Scientist: A cysteine at the end of a helix, just before two glycines, marks the site on this helix-hairpin-helix domain-containing protein from Streptosporangiales.

The target is: MMFGGSLHAYVIRRRVFFHPVPSPSVGSPSPKDTTALRRPPPHLVPAPAEPSSLQVAAEQARRRLDARAEARALAASDPALARELGIGRPDLPRGYDDGGLVDVNHCPPEVLATLPGLTPELVERVVRAREECGGFVSVEELSVLAELPPRLTPRLAEQTIYLS

The starting nanobody is: QVQLQESGGGLVQAGGSLRLSCAASGTIFSPRTRGWYRQAPGKEREFVATILASGSTNYADSVKGRFTISRDNAKNTVYLQMNSLKPEDTAVYYCAVKNRDPNRYYYWGQGTQVTVSS

Co-folded model of the target and the binder:
């Protein structure tokens, strides 16, 4: 086995094949001879397909949103632990999955650059504003103090956290 | 450790004015900013105004032109002048001091209630 060398044979997805459902008879209301052939036997119906690429993406998005919500709740109840776990700090070694949050107050500029819509100029504004004001409490404060385009606020609100 | 005390809240009719004060005492730090924030019942605390060490001021859009933040360094006090008050300005107002310690960015006061009646 390639077989024997592979740790994760189930990394190979189940073969998915889908055969077309025969079209209904279009012009004839009584074609019993074609109708009988159009429903395939059960063993030719594909096994339940592997999750589609859309289904996989949707599940990953749900897990990410759940992780963000959990990380936010932890940061609210135990700020010291949130900091120790590296919440919002993908630049640091860490094991905790925070769903991709970015702590705008503490992360380096290259992490800020991963936020949606933050051009290099906008990243520089954030870094400068952060240094001048000592950090932010919320995405609204960030937007005002760093003079960010207001259209960015909804997406930034989803991905940012503001640890003290 | 910084101690913050807000004062000047109260009940006022719509269109009226109030001036809030926030006196800071305790261990001296080199604070970067002083700010005002507010929290209405059932809502999250929102940004109102900041004044930087440089003297530059910033305001939430909802209060621009009506509120003015200022400070008196001799009294170690920051003020919020609130004019043309509206019922939606009703909230507990908190002052904050932000300092240079990145592990503890801000200290909060205990808050002062502002109620604007129609």
């Amino acid at each position: 086995m390639m077989f024997g060398g592979s740790l994760h044979a189930y990394v190979i997805r189940r073969r998915v094949f889908f055969h077309p459902v025969p079209s209904p008879s279009v012009g004839s209301p009584s074609p019993k001879d074609t109708t009988a052939l159009r429903r395939p036997p059960p063993h030719l119906v594909p096994a339940p397909a592997e999750p589609s690429s859309l289904q996989v993406a949707a599940e990953q998005a749900r897990r990410r949103l759940d992780a963000r919500a959990e990380a936010r709740a932890l940061a609210a109840s135990d700020p010291a632990l949130a900091r120790e776990l590296g919440i919002g700090r993908p630049d640091l070694p860490r094991g905790y999955d925070d769903g991709g949050l970015v702590d705008v107050n503490h992360c380096p500029p290259e992490v800020l650059a991963t936020l949606p819509g933050l051009t290099p100029e906008l990243v520089e504004r954030v870094v400068r504003a952060r240094e001048e004001c000592g950090g932010f409490v919320s995405v609204e404060e960030l937007s005002v103090l760093a003079e960010l385009p207001p259209r960015l606020t909804p997406r930034l609100a989803e991905q940012t956290i503001y640890l003290s | 450790q910084v101690q913050l005390q807000e004062s000047g809240g109260g009940l006022v009719q719509a269109g009226g004015s109030l001036r809030l004060s926030c006196a800071a005492s305790g261990t001296i730090f080199s604070p970067r900013t002083r700010g005002w924030y507010r929290q209405a019942p059932g809502k999250e605390r929102e940004f109102v105004a900041t004044i930087l060490a440089s003297g530059s001021t910033n305001y939430a859009d909802s209060v621009k032109g009506r509120f003015t933040i200022s400070r008196d360094n001799a009294k170690n006090t920051v003020y919020l002048q609130m004019n043309s008050l509206k019922p939606e300005d009703t909230a507990v107002y908190y002052c904050a001091v932000k300092n240079r310690d990145p592990n503890r960015y801000y200290y909060w006061g205990q808050g002062t209630q502002v109620t604007v009646s129609s």

Colleague: All the structures and binding outcomes here are computed, and none is measured. Numbering runs sequentially along each chain, with no antibody scheme.

Scientist: Take Leu52Pro in CDR2, with Lys98Ile and Tyr106Arg in CDR3. Leu52 rests on target Cys133. Lys98 forms a salt bridge with target Glu141 and hydrogen-bonds to the Gly135 backbone. Tyr106 meets target Val137, Ser164 and the Tyr162 backbone.

Colleague: Predicted binding is far weaker, with no reliable placement on the target. Losing the salt bridge may matter, but the changes cannot be separated.

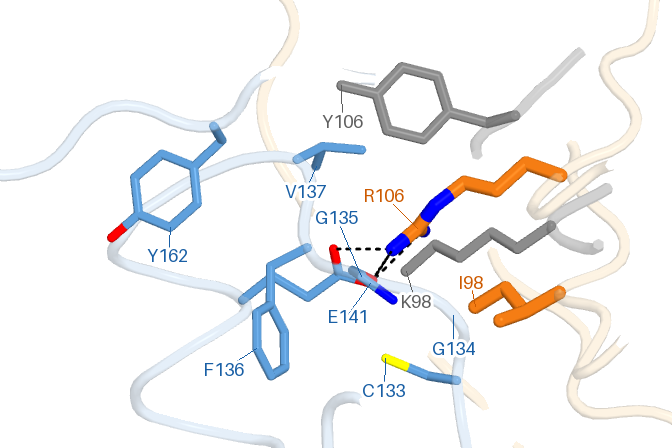
Tyr106Arg and Lys98Ile near target Val137 and Glu141, with old side chains gray, new ones orange and target residues blue. Dashes in these pictures mark polar contacts in a single prediction; the discussion ignores those that don't recur across predictions.

Scientist: What about Arg104Ile, Tyr105Trp and Tyr106Ala? Arg104 grazes target Ser164, Tyr105 lies against target Asn105, His106, Gly134 and Gly135, and Tyr106 covers target Val137 and Ser164.

Colleague: This mutant has much weaker predicted binding and no dependable pose. Replacing neighbouring tyrosines together may disturb how CDR3 fits.

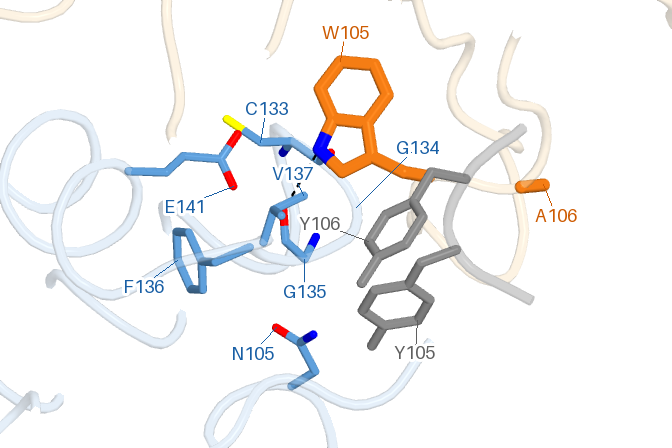
Tyr105Trp and Tyr106Ala near target Asn105, Gly135 and Val137.

Scientist: And Arg32Ser, Leu52Arg and Asn58Met? Arg32, in CDR1, has no steady partner, while Leu52 and Asn58 touch target Cys133 and Leu145, respectively.

Colleague: Binding is predicted to be far weaker, and the complex is too uncertain to read. Arginine may suit the leucine's spot poorly, though nothing isolates it.

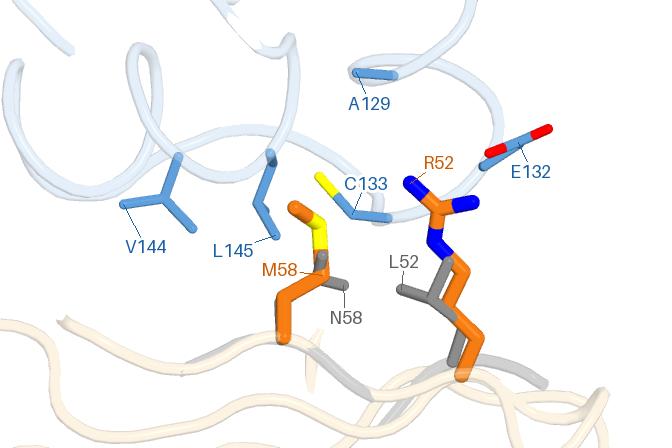
Leu52Arg and Asn58Met, laid onto the earlier pose, near target Cys133 and Leu145.

Scientist: What does Tyr59Leu do alone? That CDR2 tyrosine only brushes target Val144.

Colleague: Predicted binding is weaker. Leucine brushes the same valine, so the contacts don't explain it.

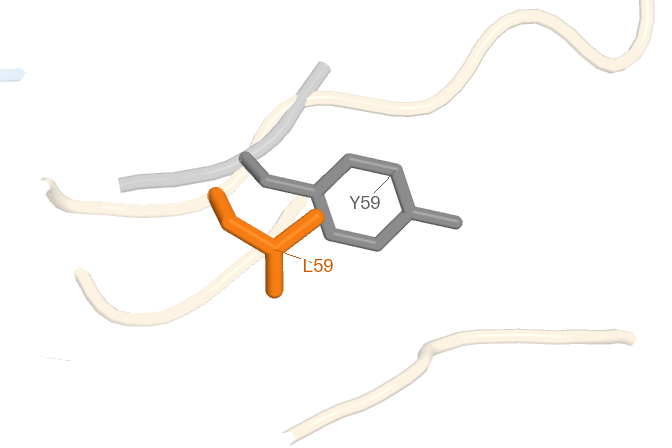
Tyr59Leu, with no target residue close enough to draw.

Scientist: How about Arg104Leu, replacing the arginine that grazes target Ser164?

Colleague: Predicted binding is stronger, making this the best design so far. The pose shifts, and Leu104 settles against target Asn105, His106 and Gly134. Binder Arg32 gains a salt bridge to target Glu131, and binder Phe47 reaches target Leu145, although binder Pro102 and Tyr105 lose hydrogen bonds. Leucine probably fits this patch better than a long, charged side chain.

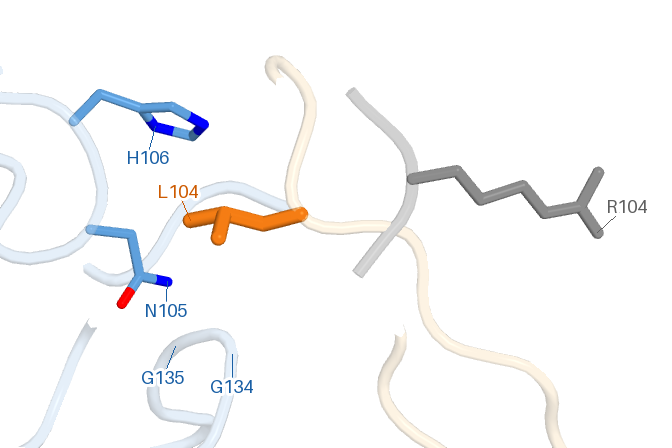
Arg104Leu near target Asn105, His106 and Gly134, with the old binder laid onto the new pose.

Scientist: Keeping Leu104, what about Leu52Thr, at the contact with target Cys133?

Colleague: Far weaker predicted binding results, without a trustworthy pose. Threonine may be too short and polar to cover the cysteine.

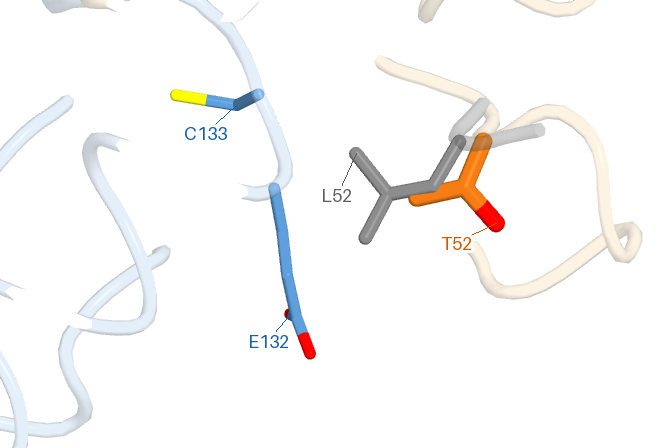
Leu52Thr, laid onto the earlier pose, near target Glu132 and Cys133.

Scientist: And Asn103His? That CDR3 asparagine has no consistent target contact.

Colleague: Predicted binding is much weaker. No clear placement emerges, and the contacts offer no explanation.

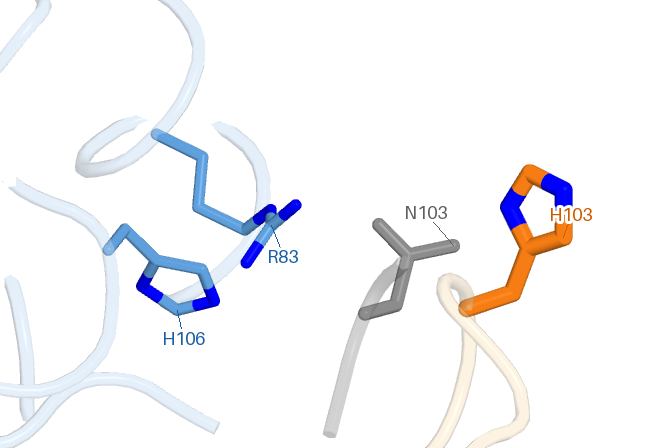
Asn103His, laid onto the earlier pose, near target Arg83 and His106.

Scientist: Consider Arg32Phe, Leu104Gln and Tyr106Glu. Arg32 pairs with target Glu131, Leu104 covers the patch at target Asn105, and Tyr106 contacts target Phe136, Val137 and Ser164.

Colleague: The prediction is far weaker binding, with no settled pose. Removing a salt bridge while making two packing residues more polar could account for it.

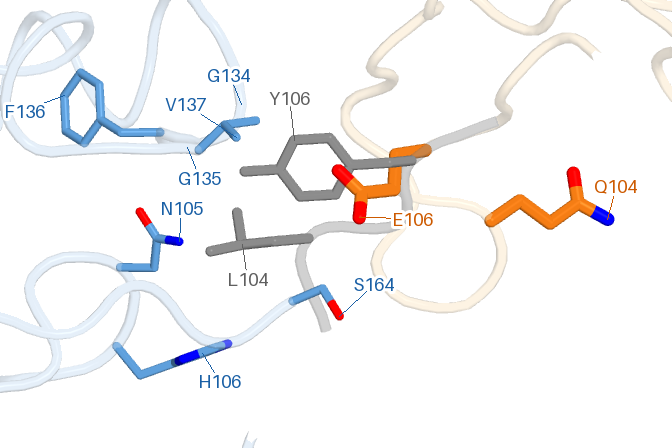
Tyr106Glu and Leu104Gln, laid onto the earlier pose, near target Asn105 and Val137.

Scientist: What about Tyr59Phe, Pro102Thr and Leu104Thr? Tyr59 skims target Val144, Pro102 now lacks a steady partner, and Leu104 meets target Asn105, His106 and Gly134.

Colleague: Together they make predicted binding far weaker and the placement unreliable. CDR3 may miss leucine's bulk or proline's stiffness.

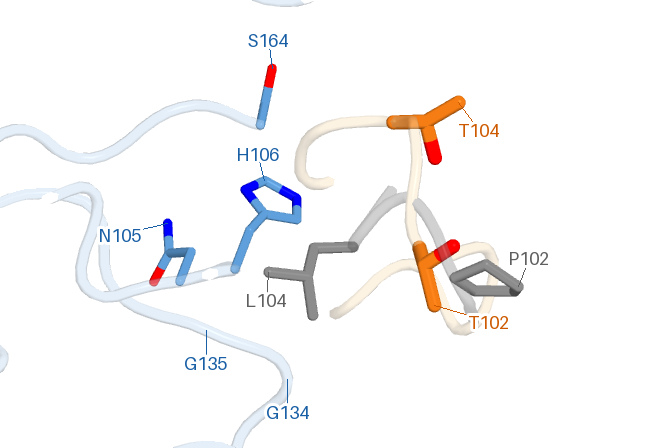
Leu104Thr and Pro102Thr, laid onto the earlier pose, near target Asn105 and His106.

Scientist: And Thr50Leu? This CDR2 threonine lightly touches target Glu141 and Leu145.

Colleague: Expected binding is much weaker, with no convincing pose. A larger, nonpolar side chain might crowd the glutamate.

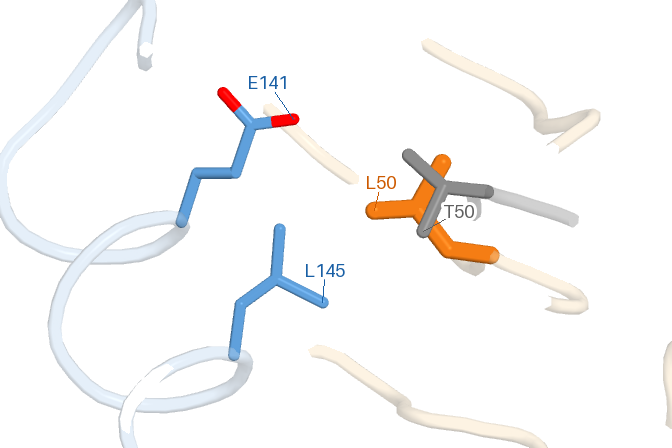
Thr50Leu near target Glu141 and Leu145.

Scientist: How does Thr33Ser fare? In CDR1, Thr33 sits against target Cys133 and hydrogen-bonds to its backbone.

Colleague: Predicted binding is far stronger, so Ser33 joins Leu104 in the best design so far. Serine keeps both interactions. Binder Thr50 gains a hydrogen bond to target Glu141, while binder Leu52 and Lys98 reach target Glu132 and Gly134, respectively. Dropping the methyl group while keeping the hydroxyl probably lets the surfaces sit closer.

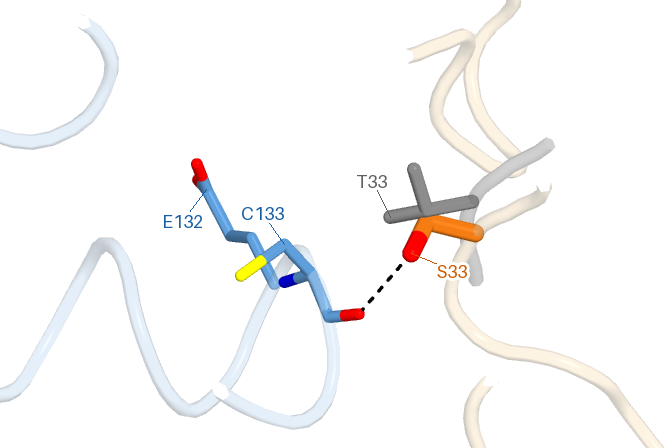
Thr33Ser near target Glu132 and Cys133.

Scientist: What does Leu52Thr do in this background, where the leucine touches target Glu132 and Cys133?

Colleague: Again, predicted binding is far weaker and the pose uncertain. The same result in both backgrounds suggests that leucine's nonpolar reach matters.

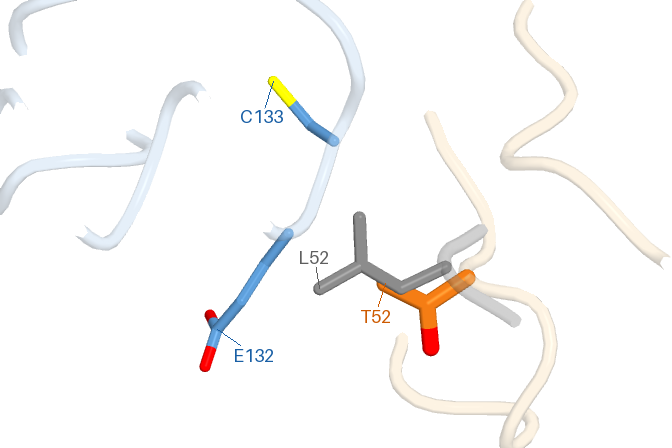
Leu52Thr, laid onto the earlier pose, beside target Glu132 and Cys133.

Scientist: Take Arg32Tyr, Ser33Arg and Tyr59Phe. Arg32 contacts target Glu131, Cys133 and Gly134, Ser33 holds target Cys133, and Tyr59 grazes target Val144.

Colleague: This mutant is predicted to bind far more weakly, with no reliable arrangement. Arginine may not fit where serine outdoes threonine, but the salt bridge from Arg32 goes too.

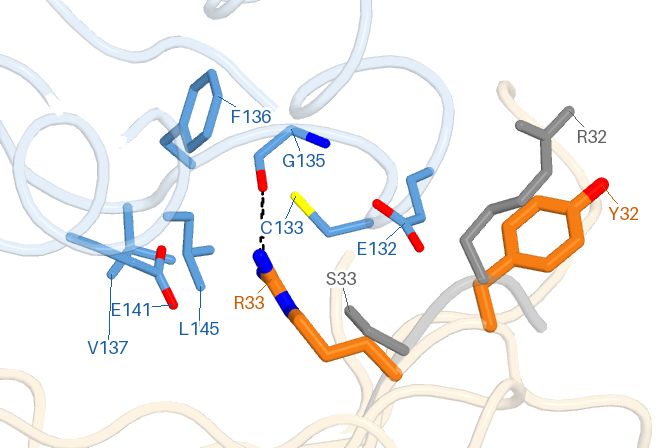
Arg32Tyr and Ser33Arg near target Glu132, Cys133 and Glu141.

Scientist: What about Asn58Ile, Asn103Met and Tyr106Val? Asn58 touches target Leu145, and Asn103 has no steady partner. Tyr106 hydrogen-bonds to target Asn105 and Phe136 and lies against Gly135, Val137 and Ser164.

Colleague: Predicted binding is stronger, and all three enter the best design so far. Ile58 stays against target Leu145 and Met103 reaches target His106, while Val106 only skims target Val137 and Ser164. Binder Phe47 and Arg100 gain hydrogen bonds to target Glu140 and Gly134, respectively, and binder Thr50 trades its bond to target Glu141 for contact with Leu145. Better nonpolar packing may outweigh the tyrosine's lost contacts, but no single change can take the credit.

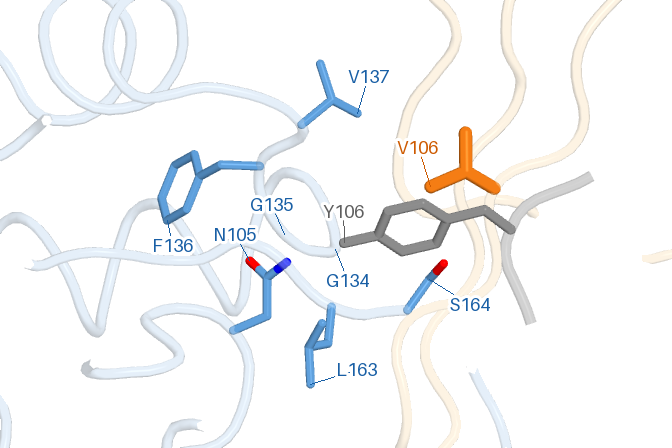
Tyr106Val near target Phe136, Val137 and Ser164.

Scientist: And Leu52Ser, Tyr59Arg and Leu104Ile? Leu52 covers target Glu132 and Cys133, and Tyr59 brushes target Val144. Leu104 now meets target Asn105, Gly134, Gly135 and Ser164, and its backbone bonds to target His106.

Colleague: Predicted binding becomes far weaker. Ser52 loses target Cys133, Ile104 loses target Gly135 and His106, and Arg59 still brushes the valine. Those new hydrogen bonds from binder Phe47 and Arg100 also disappear. Either leucine's loss could loosen the fit.

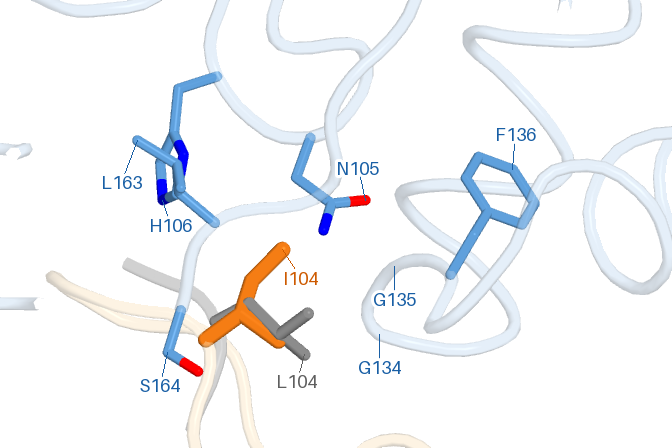
Leu104Ile near target Asn105, Gly134 and Ser164.

Scientist: What does Leu104Ser do alone, starting from those same leucine contacts?

Colleague: It gives weaker predicted binding. Serine keeps target Asn105 and Ser164 but loses both glycines and the His106 bond, and binder Arg100 loses its bond to target Gly134. Serine seems too small to fill the space.

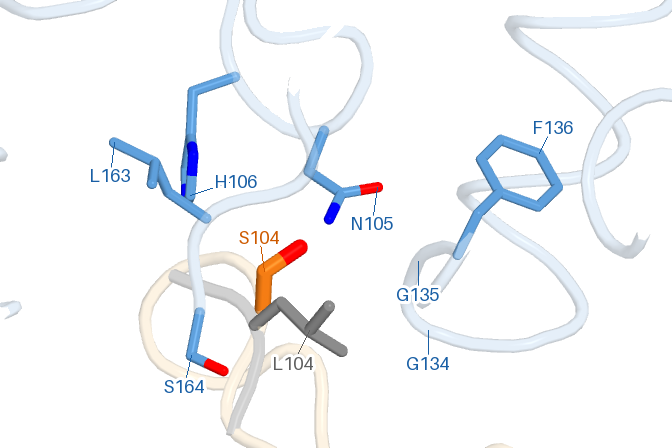
Leu104Ser near target Asn105, Gly135 and Ser164.

Scientist: And Lys98Gln? The lysine pairs with target Glu141, lies against target Gly135 and bonds to its backbone.

Colleague: Binding is predicted to be far weaker, with no dependable pose. Glutamine can hydrogen-bond but is shorter and neutral, so lysine's charge or reach probably matters.

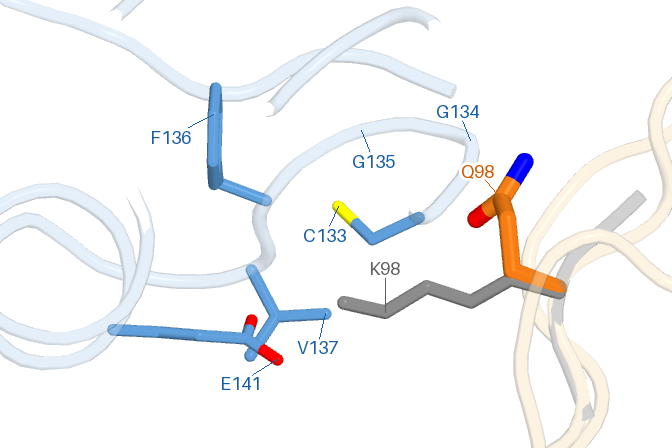
Lys98Gln, laid onto the earlier pose, near target Gly135 and Glu141.

Scientist: Which design is best overall?

Colleague: The one carrying Thr33Ser, Asn58Ile, Asn103Met, Arg104Leu and Tyr106Val. Its interface is confidently modelled, and its predicted binding is far stronger than the starting nanobody's.

Its sequence is: QVQLQESGGGLVQAGGSLRLSCAASGTIFSPRSRGWYRQAPGKEREFVATILASGSTIYADSVKGRFTISRDNAKNTVYLQMNSLKPEDTAVYYCAVKNRDPMLYVYWGQGTQVTVSS

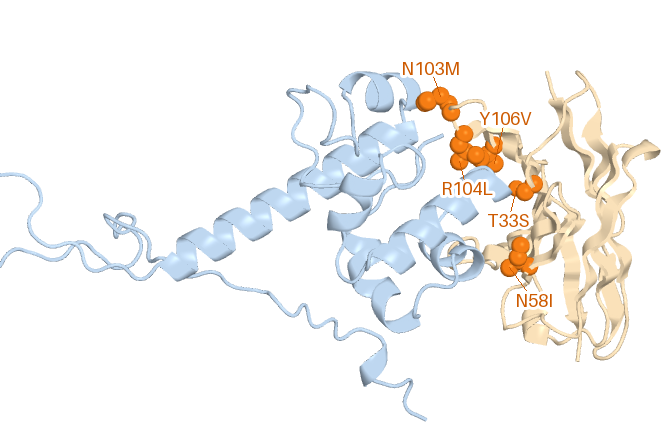
The final complex, with the target pale blue, the binder pale orange and side chains that differ from the start as orange spheres.

Scientist: So what does this target want from a binder?

Colleague: The predictions favor a close fit around target Cys133 and the following glycines, with a small serine at binder position 33 and leucines at 52 and 104. They favor positive partners for the target's glutamates: Lys98 for Glu141 and, less certainly because it never changes alone, Arg32 for Glu131. The binder's framework aromatics Tyr37, Phe47 and Trp108 together cover target Val137, Val144 and Leu145, and its nonpolar Ile58, Met103 and Val106 are favored as a set.

In the binder, the predictions argue against short polar replacements for either leucine, a neutral residue at 98, and leucine's extra bulk at 50. They also disfavor leucine at 59 and histidine at 103, so a position with little target contact is not necessarily free to change.